# Interface variants of a minibinder against an actinomycete glutathione S-transferase

The starting design is a 73-residue minibinder that lays two helices against a glutathione S-transferase from Actinomycetes.

Target sequence: MRILHLALHDAWADALEAGEYRVSTLGLDLDDVGFIHCSQPEQVDGVHERFYGGVTEPVVLLTIDTDLLTSPWQLDDVPGQPLPFPHVYGPVNLDAVVSAEPYVRGSASS

Starting design: QELTEDEQDIAELRYIGKNMIRNLSELKTREEKERRIKKYYAFFDEMLEQHKSEELKKLFADDKEAFQKVLNQ

The predicted pose of the binder on its target:
């Protein structure tokens, strides 16, 4: 399954040097919340508006192939949301990131 | 139940808050808990700048109260 993550540009650059990605929403990381918050294609633009509306640095849209993840993950129901959100309960290995492109509104749902 | 966009935002932040409380309770030292709480407060301040919502203010106030209970355990 392909899942998506909005990464701050500098967080993604740091992960490329570190060899794994550990950041969740808006600078909260795996140690802060216990999971990396991801999105299905239909959810990405909403997540960007909700959490990244005040961000002035570039945002990178990561495409993650869940078959390549070395950490556990699951679709979690969030009460009040029409679709479950994918959460990764550990670091994202870079091998699982199959695309990293600048975020453009509407690009994930097409 | 269908929710408005603001209600969807609050539901997501409520889920995040519950996980913050769980993660905080798993830390071993008061110093680690206090350092983590400062990061949580900064995140809450950022969300309140973006979202002018009385319901969100109440949610974060409840979370802050829960953080203090964990800190005082």
């Amino acid at each position: 399954m392909r899942i998506l993550h909005l990464a701050l540009h500098d967080a993604w650059a740091d992960a490329l040097e570190a060899g794994e990605y550990r950041v969740s929403t808006l600078g909260l990381d795996l140690d802060d919340v216990g999971f990396i918050h991801c999105s299905q294609p239909e959810q990405v633009d909403g997540v960007h508006e909700r959490f990244y509306g005040g961000v002035t640095e570039p945002v990178v849209l990561l495409t993650i192939d869940t078959d390549l993840l070395t950490s556990p993950w699951q679709l979690d129901d969030v009460p009040g949301q029409p679709l479950p959100f994918p959460h990764v309960y550990g670091p994202v290995n870079l091998d699982a990131v199959v695309s990293a492109e600048p975020y453009v509104r509407g690009s994930a749902s097409s | 139940q269908e929710l408005t966009e603001d209600e969807q935002d609050i539901a997501e932040l409520r889920y995040i808050g519950k996980n913050m409380i769980r993660n905080l309770s798993e830390l071993k030292t008061r110093e680690e808990k206090e350092r983590r709480i400062k990061k949580y407060y900064a995140f809450f301040d950022e969300m309140l700048e973006q979202h002018k919502s009385e319901e969100l203010k109440k949610l974060f106030a409840d979370d802050k109260e829960a953080f203090q209970k964990v800190l005082n355990q």

Nothing here is measured in a laboratory: the structures are predicted, and each effect is judged by how the model rates the interface.

Binder helix 1 runs from target Arg50 and Gln81, past target Phe51 and Phe35, to target Asp32. Helix 2 meets the acidic patch of target Asp29, Asp31 and Asp32, then covers target Leu26, Leu28 and Phe51. Each candidate is compared with the parent sequence, the best design so far, and only a gain is carried forward. Residues belong to the binder unless marked as the target's.

## The acidic patch and the rim near target Arg50

The first candidate changes glutamate 5 to aspartate and arginine 36 to glutamine, and scores about level with the parent sequence. Asp5 no longer sits near the like charge of target Glu49, while Gln36 replaces a salt bridge to target Asp32 with a hydrogen bond. The effects may cancel, or both may be small.

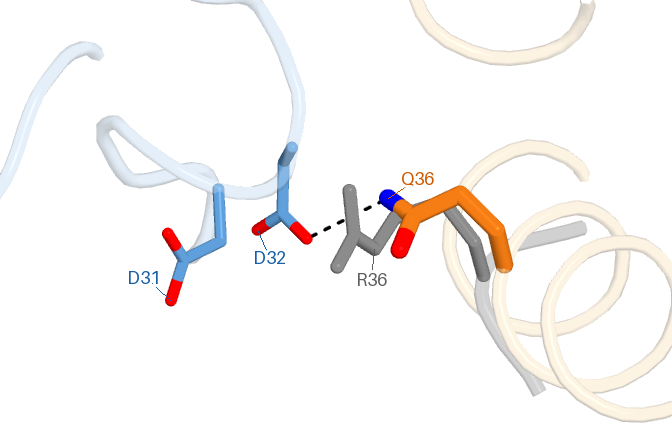
Arginine 36 to glutamine beside target Asp31 and Asp32, with the old side chain gray, the new one orange and target residues blue. Dashes in these pictures mark polar contacts in a single prediction; the text follows the consensus of the predictions, so the two can differ.

Changing glutamate 12 to glutamine and asparagine 23 to histidine makes little predicted difference. Gln12 gives up the salt bridge to target Arg50 but hydrogen-bonds to target Arg50 and His37. His23 shifts a hydrogen bond from the backbone of target Asp32 to that of Asp31, so polar contacts are largely exchanged.

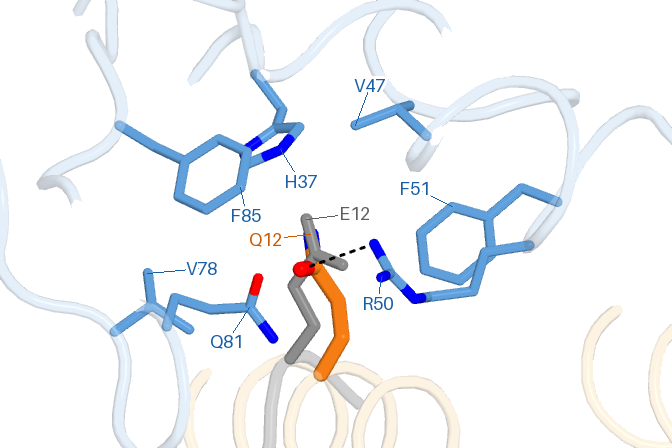
Glutamate 12 to glutamine, with target His37, Arg50 and Phe51.

Asparagine 19 to alanine with asparagine 23 to glutamine gives a predicted gain, and both edits are carried forward. Ala19 rests against target Val33 as well as Phe35, and Gln23 reaches target Gly34 while dropping a backbone hydrogen bond. A methyl group plausibly suits this nonpolar spot better than an amide, though neither edit is isolated.

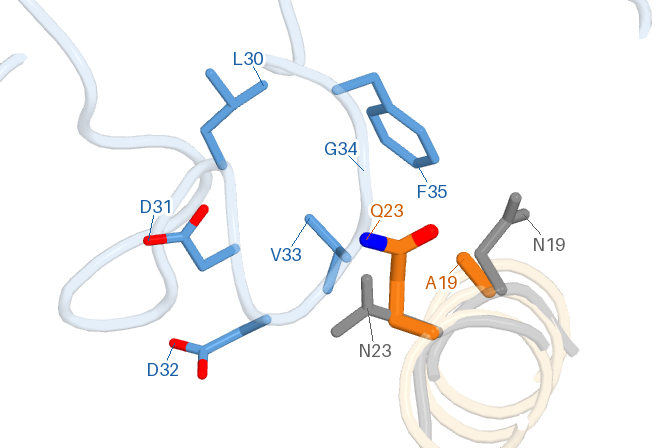
Asparagine 19 to alanine and asparagine 23 to glutamine, along target Asp32 to Phe35.

Glutamine 50 to alanine scores above the parent sequence and is retained. The glutamine lies against target Gly53, whereas alanine has no lasting contact, so the local change does not explain the gain. Elsewhere, Gln23 and Arg36 acquire hydrogen bonds to the backbone of target Asp31, suggesting that the binder settles a little differently.

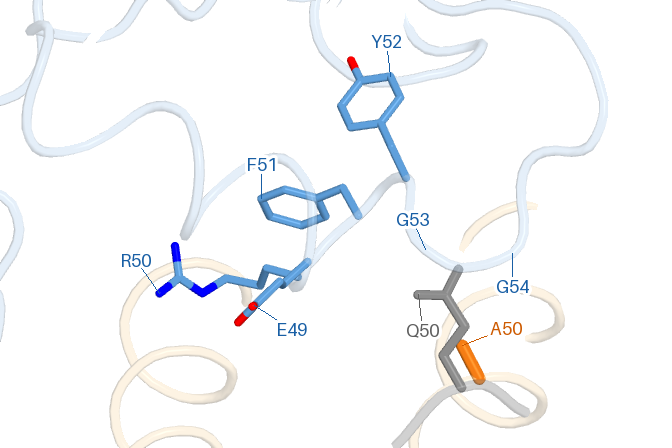
Glutamine 50 to alanine, near target Phe51 and Gly53.

## The surface around target Phe35 and its flanks

Tyrosine 15 to asparagine brings a predicted loss. The tyrosine ring lies against target Phe35, Val78 and His87, and the short amide keeps only the valine contact. This surface appears to need a broad side chain to cover it.

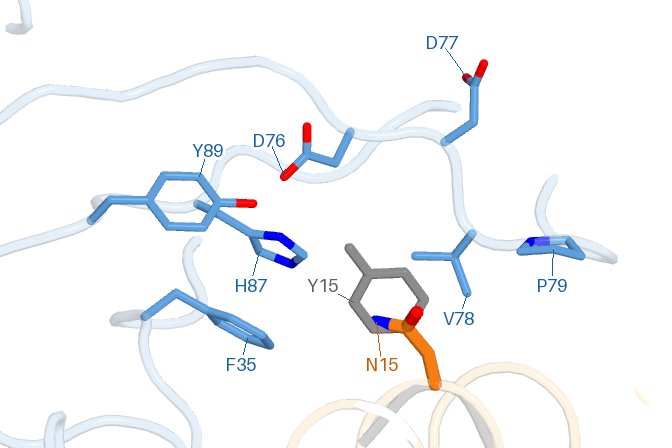
Tyrosine 15 to asparagine, with target Phe35, Val78 and His87.

The candidate combining arginine 36 to valine with glutamate 46 to aspartate scores below the parent sequence. Valine can make neither the salt bridge to target Asp32 nor the hydrogen bond to the backbone of target Asp31, and Tyr40 also loses its hold on target Asp32. Asp46 gives up only a glancing contact with target Leu26, but its share of the loss is unresolved.

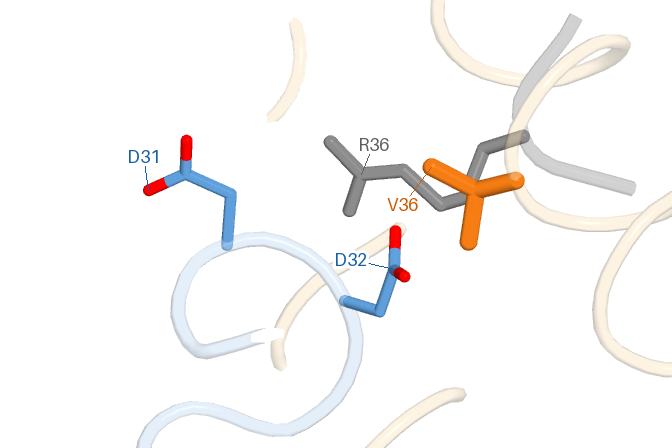
Arginine 36 to valine, beside target Asp31 and Asp32.

Glutamine 8 to methionine with alanine 19 to tyrosine is a predicted loss. Met8 trades a hydrogen bond to target Arg50 for packing. Tyr19 reaches target Tyr89 but leaves target Val33, and Met20 and Lys39 lose contacts with target Leu28 and Asp29, respectively. The bulky ring may be nudging the binder out of place.

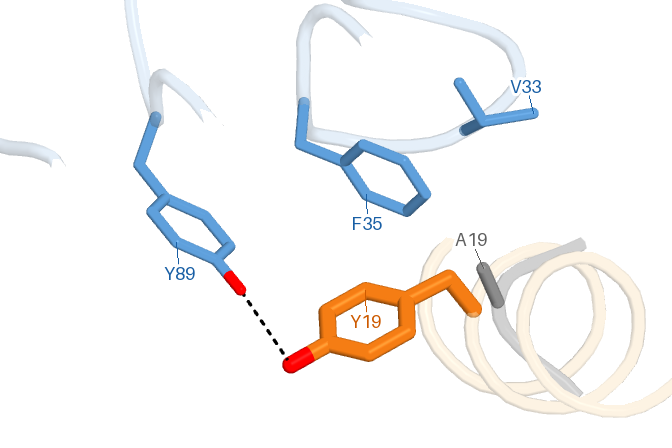
Alanine 19 to tyrosine, with target Val33, Phe35 and Tyr89.

On its own, tyrosine 15 to phenylalanine scores below the parent sequence. The ring keeps its partners and adds target Asp76, while Gln8 loses its hydrogen bond to target Arg50. The hydroxyl therefore seems to matter, although it makes no steady hydrogen bond to the target in the parent sequence that would explain why.

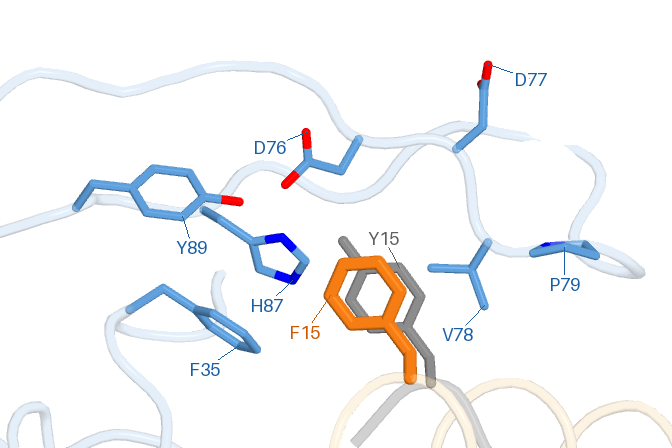
Tyrosine 15 to phenylalanine, among target Phe35, Asp76, Val78 and His87.

Changing alanine 19 to glutamine produces a predicted loss. Gln19 touches target Phe35 but not Val33, and the binder's links to target Leu28 and Asp29 loosen as they do with Tyr19. New hydrogen bonds from Tyr15 to target His87 and Tyr89 do not compensate, suggesting that close approach matters more here.

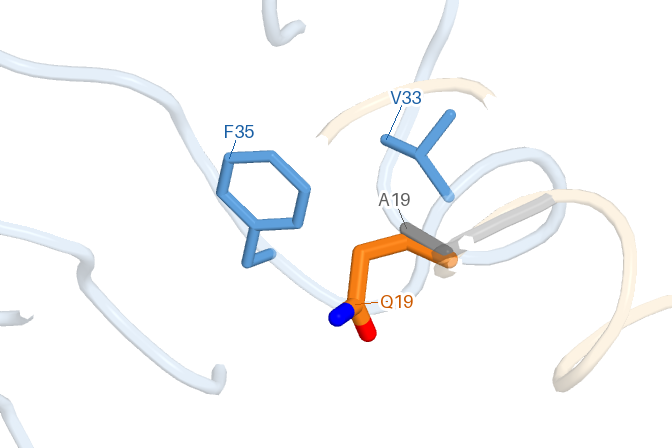
Alanine 19 to glutamine, against target Val33 and Phe35.

Together, isoleucine 16 to threonine and alanine 19 to glycine score below the parent sequence. Neither Thr16 nor Phe43 now reaches target Phe51, and Gly19 only grazes target Val33 and Phe35. Both edits remove nonpolar bulk, probably leaving the center of the interface underfilled.

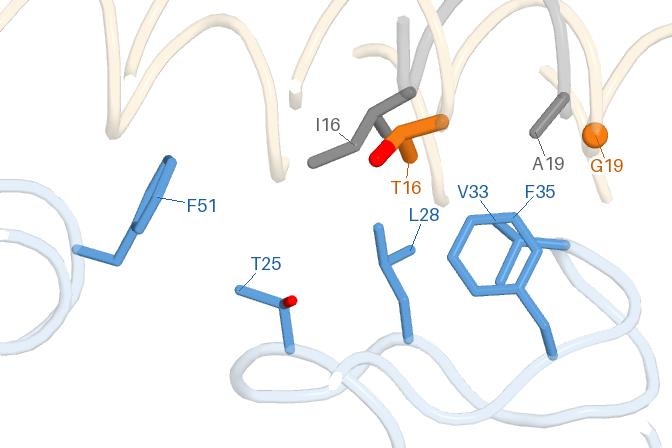
Isoleucine 16 to threonine and alanine 19 to glycine, with target Val33, Phe35 and Phe51.

Pairing tyrosine 15 to phenylalanine with arginine 36 to tyrosine causes a large predicted loss. The binder cannot be placed reliably, so its contacts cannot be interpreted. Because Phe15 alone costs less, an aromatic ring at the acidic patch probably adds to the penalty.

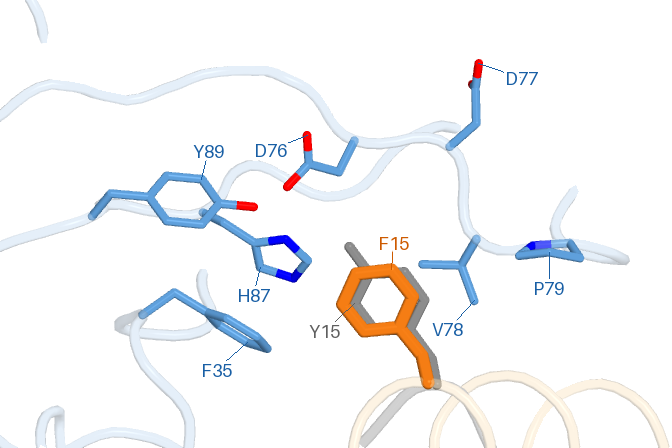
Tyrosine 15 to phenylalanine, shown with target Phe35, Val78 and His87.

## Target Arg50, Phe51 and the Leu28 loop

Glutamine 8 to alanine with aspartate 9 to leucine yields a predicted gain, and this candidate becomes the parent sequence. Both positions give up polar bonds to target Arg50 but lie against it, and Leu9 also reaches target Phe51. Glu5 now joins Glu12 in pairing with that arginine, which may thus gain nonpolar cover while its charge stays balanced.

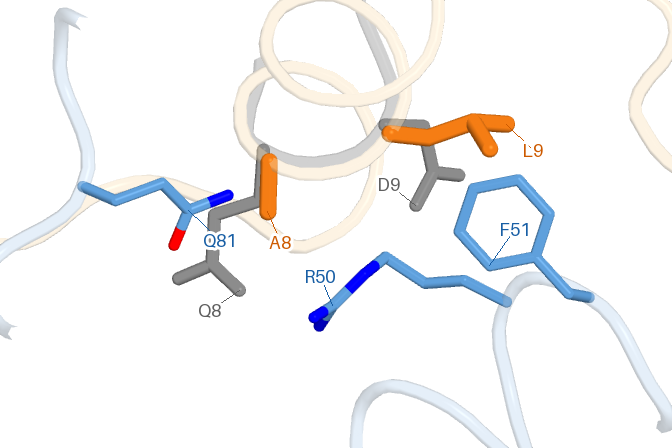
Glutamine 8 to alanine and aspartate 9 to leucine, with target Arg50, Phe51 and Gln81.

Glutamate 12 to arginine with glutamine 23 to serine scores far below the parent sequence. Arg12 hydrogen-bonds to target His37 but replaces a salt-bridge partner of target Arg50 with a like charge. Ser23 bonds to the target backbone yet loses the packing along target Asp32, Val33 and Gly34. Either edit could account for the drop.

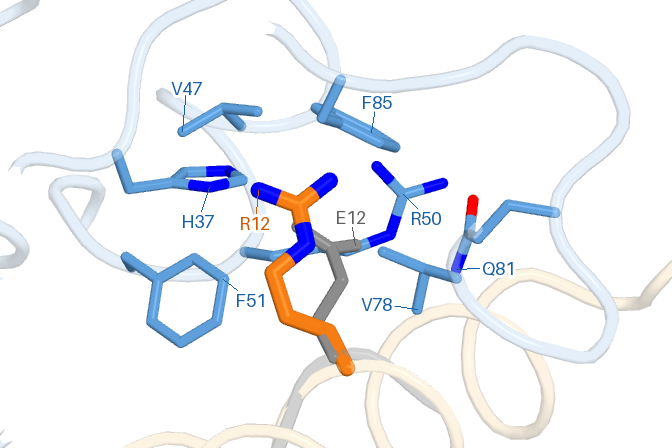
Glutamate 12 to arginine, near target His37, Arg50 and Phe51.

Changing methionine 20 to arginine and tyrosine 40 to glutamine gives a large predicted loss. Position 20 moves from target Asp32 to target Leu28 and Val33, where burying a charge is likely costly. Position 40 makes only marginal contact before and after, and Ile16 comes away from target Phe51.

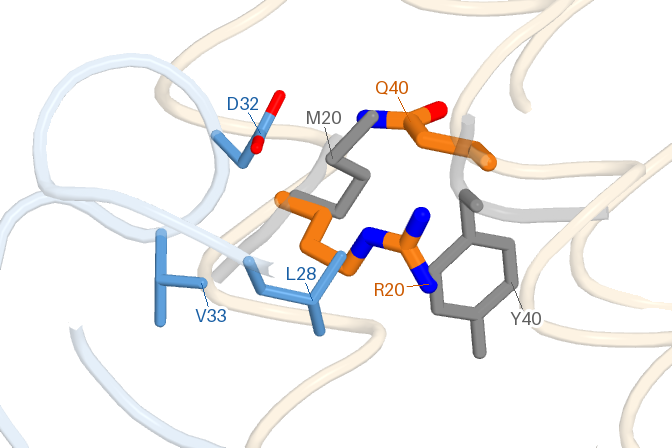
Methionine 20 to arginine and tyrosine 40 to glutamine, with target Leu28, Asp32 and Val33.

The candidate carrying leucine 9 to alanine and alanine 19 to glycine scores below the parent sequence. Ala9 retains target Arg50 but falls short of target Phe51, and Gly19 merely brushes target Val33 and Phe35. Ile16 and Phe43 also leave target Phe51, again consistent with too little nonpolar packing.

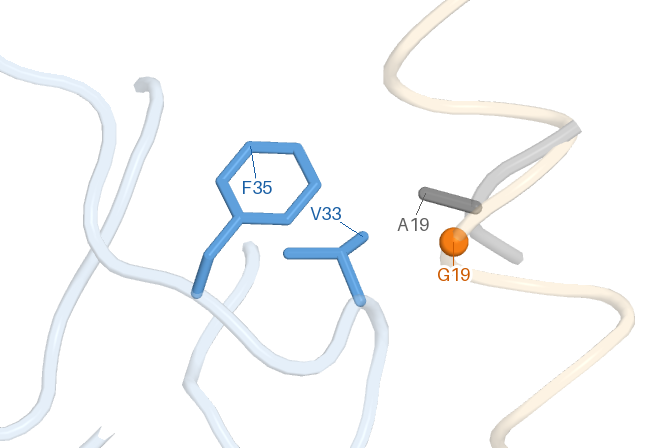
Alanine 19 to glycine, beside target Val33 and Phe35.

Glutamine 23 to serine with phenylalanine 43 to histidine results in a large predicted loss. His43 hydrogen-bonds to the backbone of target Leu26 and Gly27 but no longer spans from that loop to target Phe51. Ser23 again trades packing for a backbone hydrogen bond. Both candidates containing it fall steeply, which casts suspicion on the serine without isolating it.

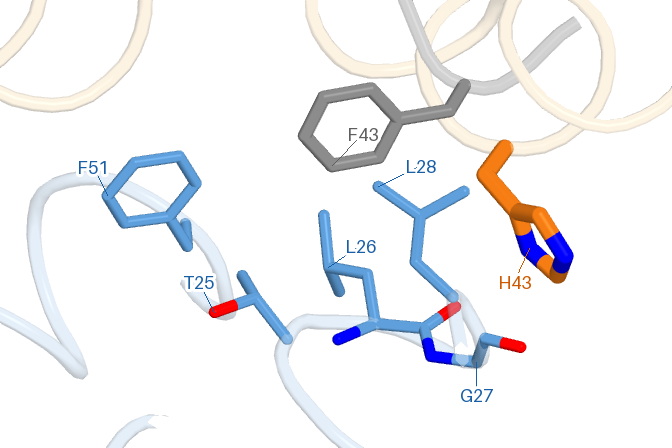
Phenylalanine 43 to histidine, with target Leu26, Gly27, Leu28 and Phe51.

Changing alanine 8 to serine and arginine 36 to proline leaves the prediction essentially unchanged. Ser8 keeps the contacts with target Arg50 and Gln81. Pro36 gives up the salt bridges to the acidic patch and only skims target Asp32. The contacts do not explain this tolerance, but it suggests that those bridges are dispensable in this parent sequence.

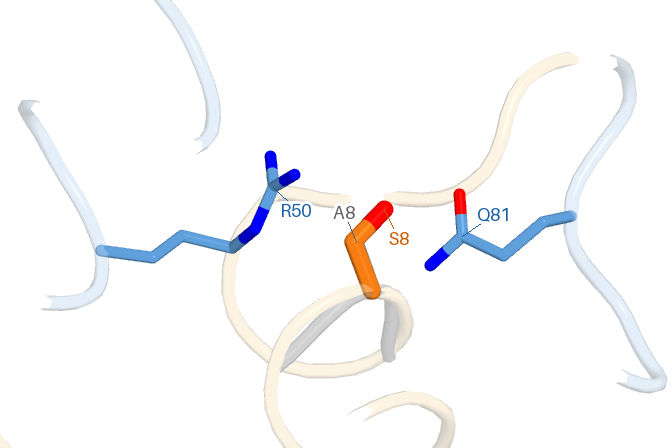
Alanine 8 to serine, with target Arg50 and Gln81.

Alanine 8 to glutamine with phenylalanine 43 to isoleucine scores below the parent sequence. Gln8 recovers its hydrogen bond to target Arg50, while Ile43 keeps target Leu26 and Leu28 but loses target Thr25 and Phe51. Position 43 may need the reach of a phenyl ring as well as nonpolar character.

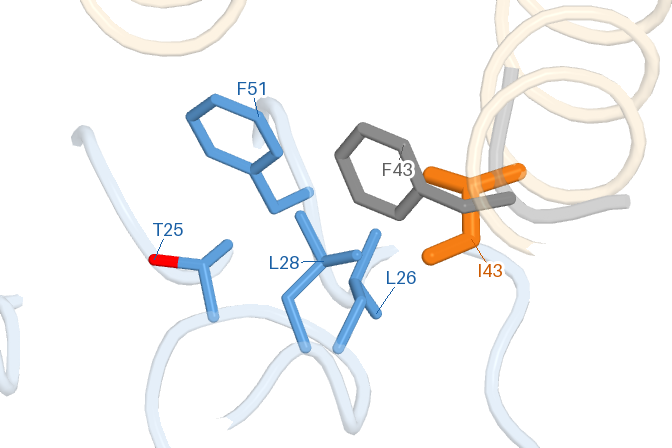
Phenylalanine 43 to isoleucine, with target Thr25, Leu26, Leu28 and Phe51.

Alanine 8 to glutamine with leucine 13 to asparagine gives a predicted gain, and both edits are kept. Gln8 stays against target Arg50 and exchanges a backbone hydrogen bond to target Gln81 for packing. Asn13 touches target Phe51 as the leucine does, so local contacts offer no clear explanation. Met20 returns to target Leu28 and Arg36 to the backbone of target Asp31, which may reflect better overall seating.

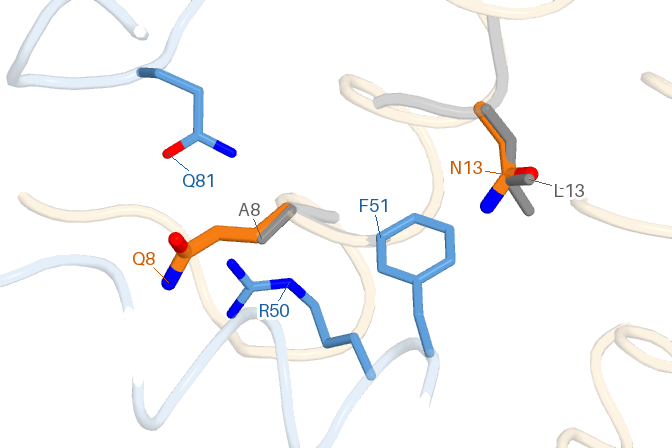
Alanine 8 to glutamine and leucine 13 to asparagine, with target Arg50, Phe51 and Gln81.

## The whole interface

This last candidate is the best of the series, scoring far above the starting design with a confidently predicted interface. Its net edits are aspartate 9 to leucine, leucine 13 to asparagine, asparagine 19 to alanine, asparagine 23 to glutamine and glutamine 50 to alanine.

Final design: QELTEDEQLIAENRYIGKAMIRQLSELKTREEKERRIKKYYAFFDEMLEAHKSEELKKLFADDKEAFQKVLNQ

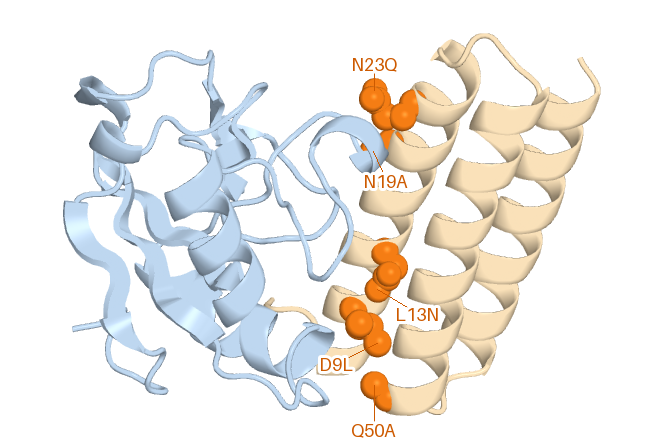
The final complex, with the target pale blue, the binder pale orange and side chains that differ from the start as orange spheres.

The predictions favor a closely fitted, largely nonpolar center. Single edits give the clearest support to tyrosine at position 15, over target Phe35, Val78 and His87, and to alanine at position 19, against target Val33 and Phe35. Paired edits suggest keeping Ile16 on target Phe51, Met20 on target Leu28 and Phe43 spanning the two.

At the edges, the predictions favor leucine at position 9 and glutamate or glutamine at position 12 beside target Arg50, glutamine at position 23 along target Asp32 to Gly34, and alanine at position 50. Arg36 and Lys39 complement the acidic patch, although the arginine is not always needed. The choices to avoid, most seen only in pairs, are glycine or a large residue at position 19, arginine at 12 or 20, serine at 23, valine or tyrosine at 36, and side chains at 16 or 43 that fall short of target Phe51.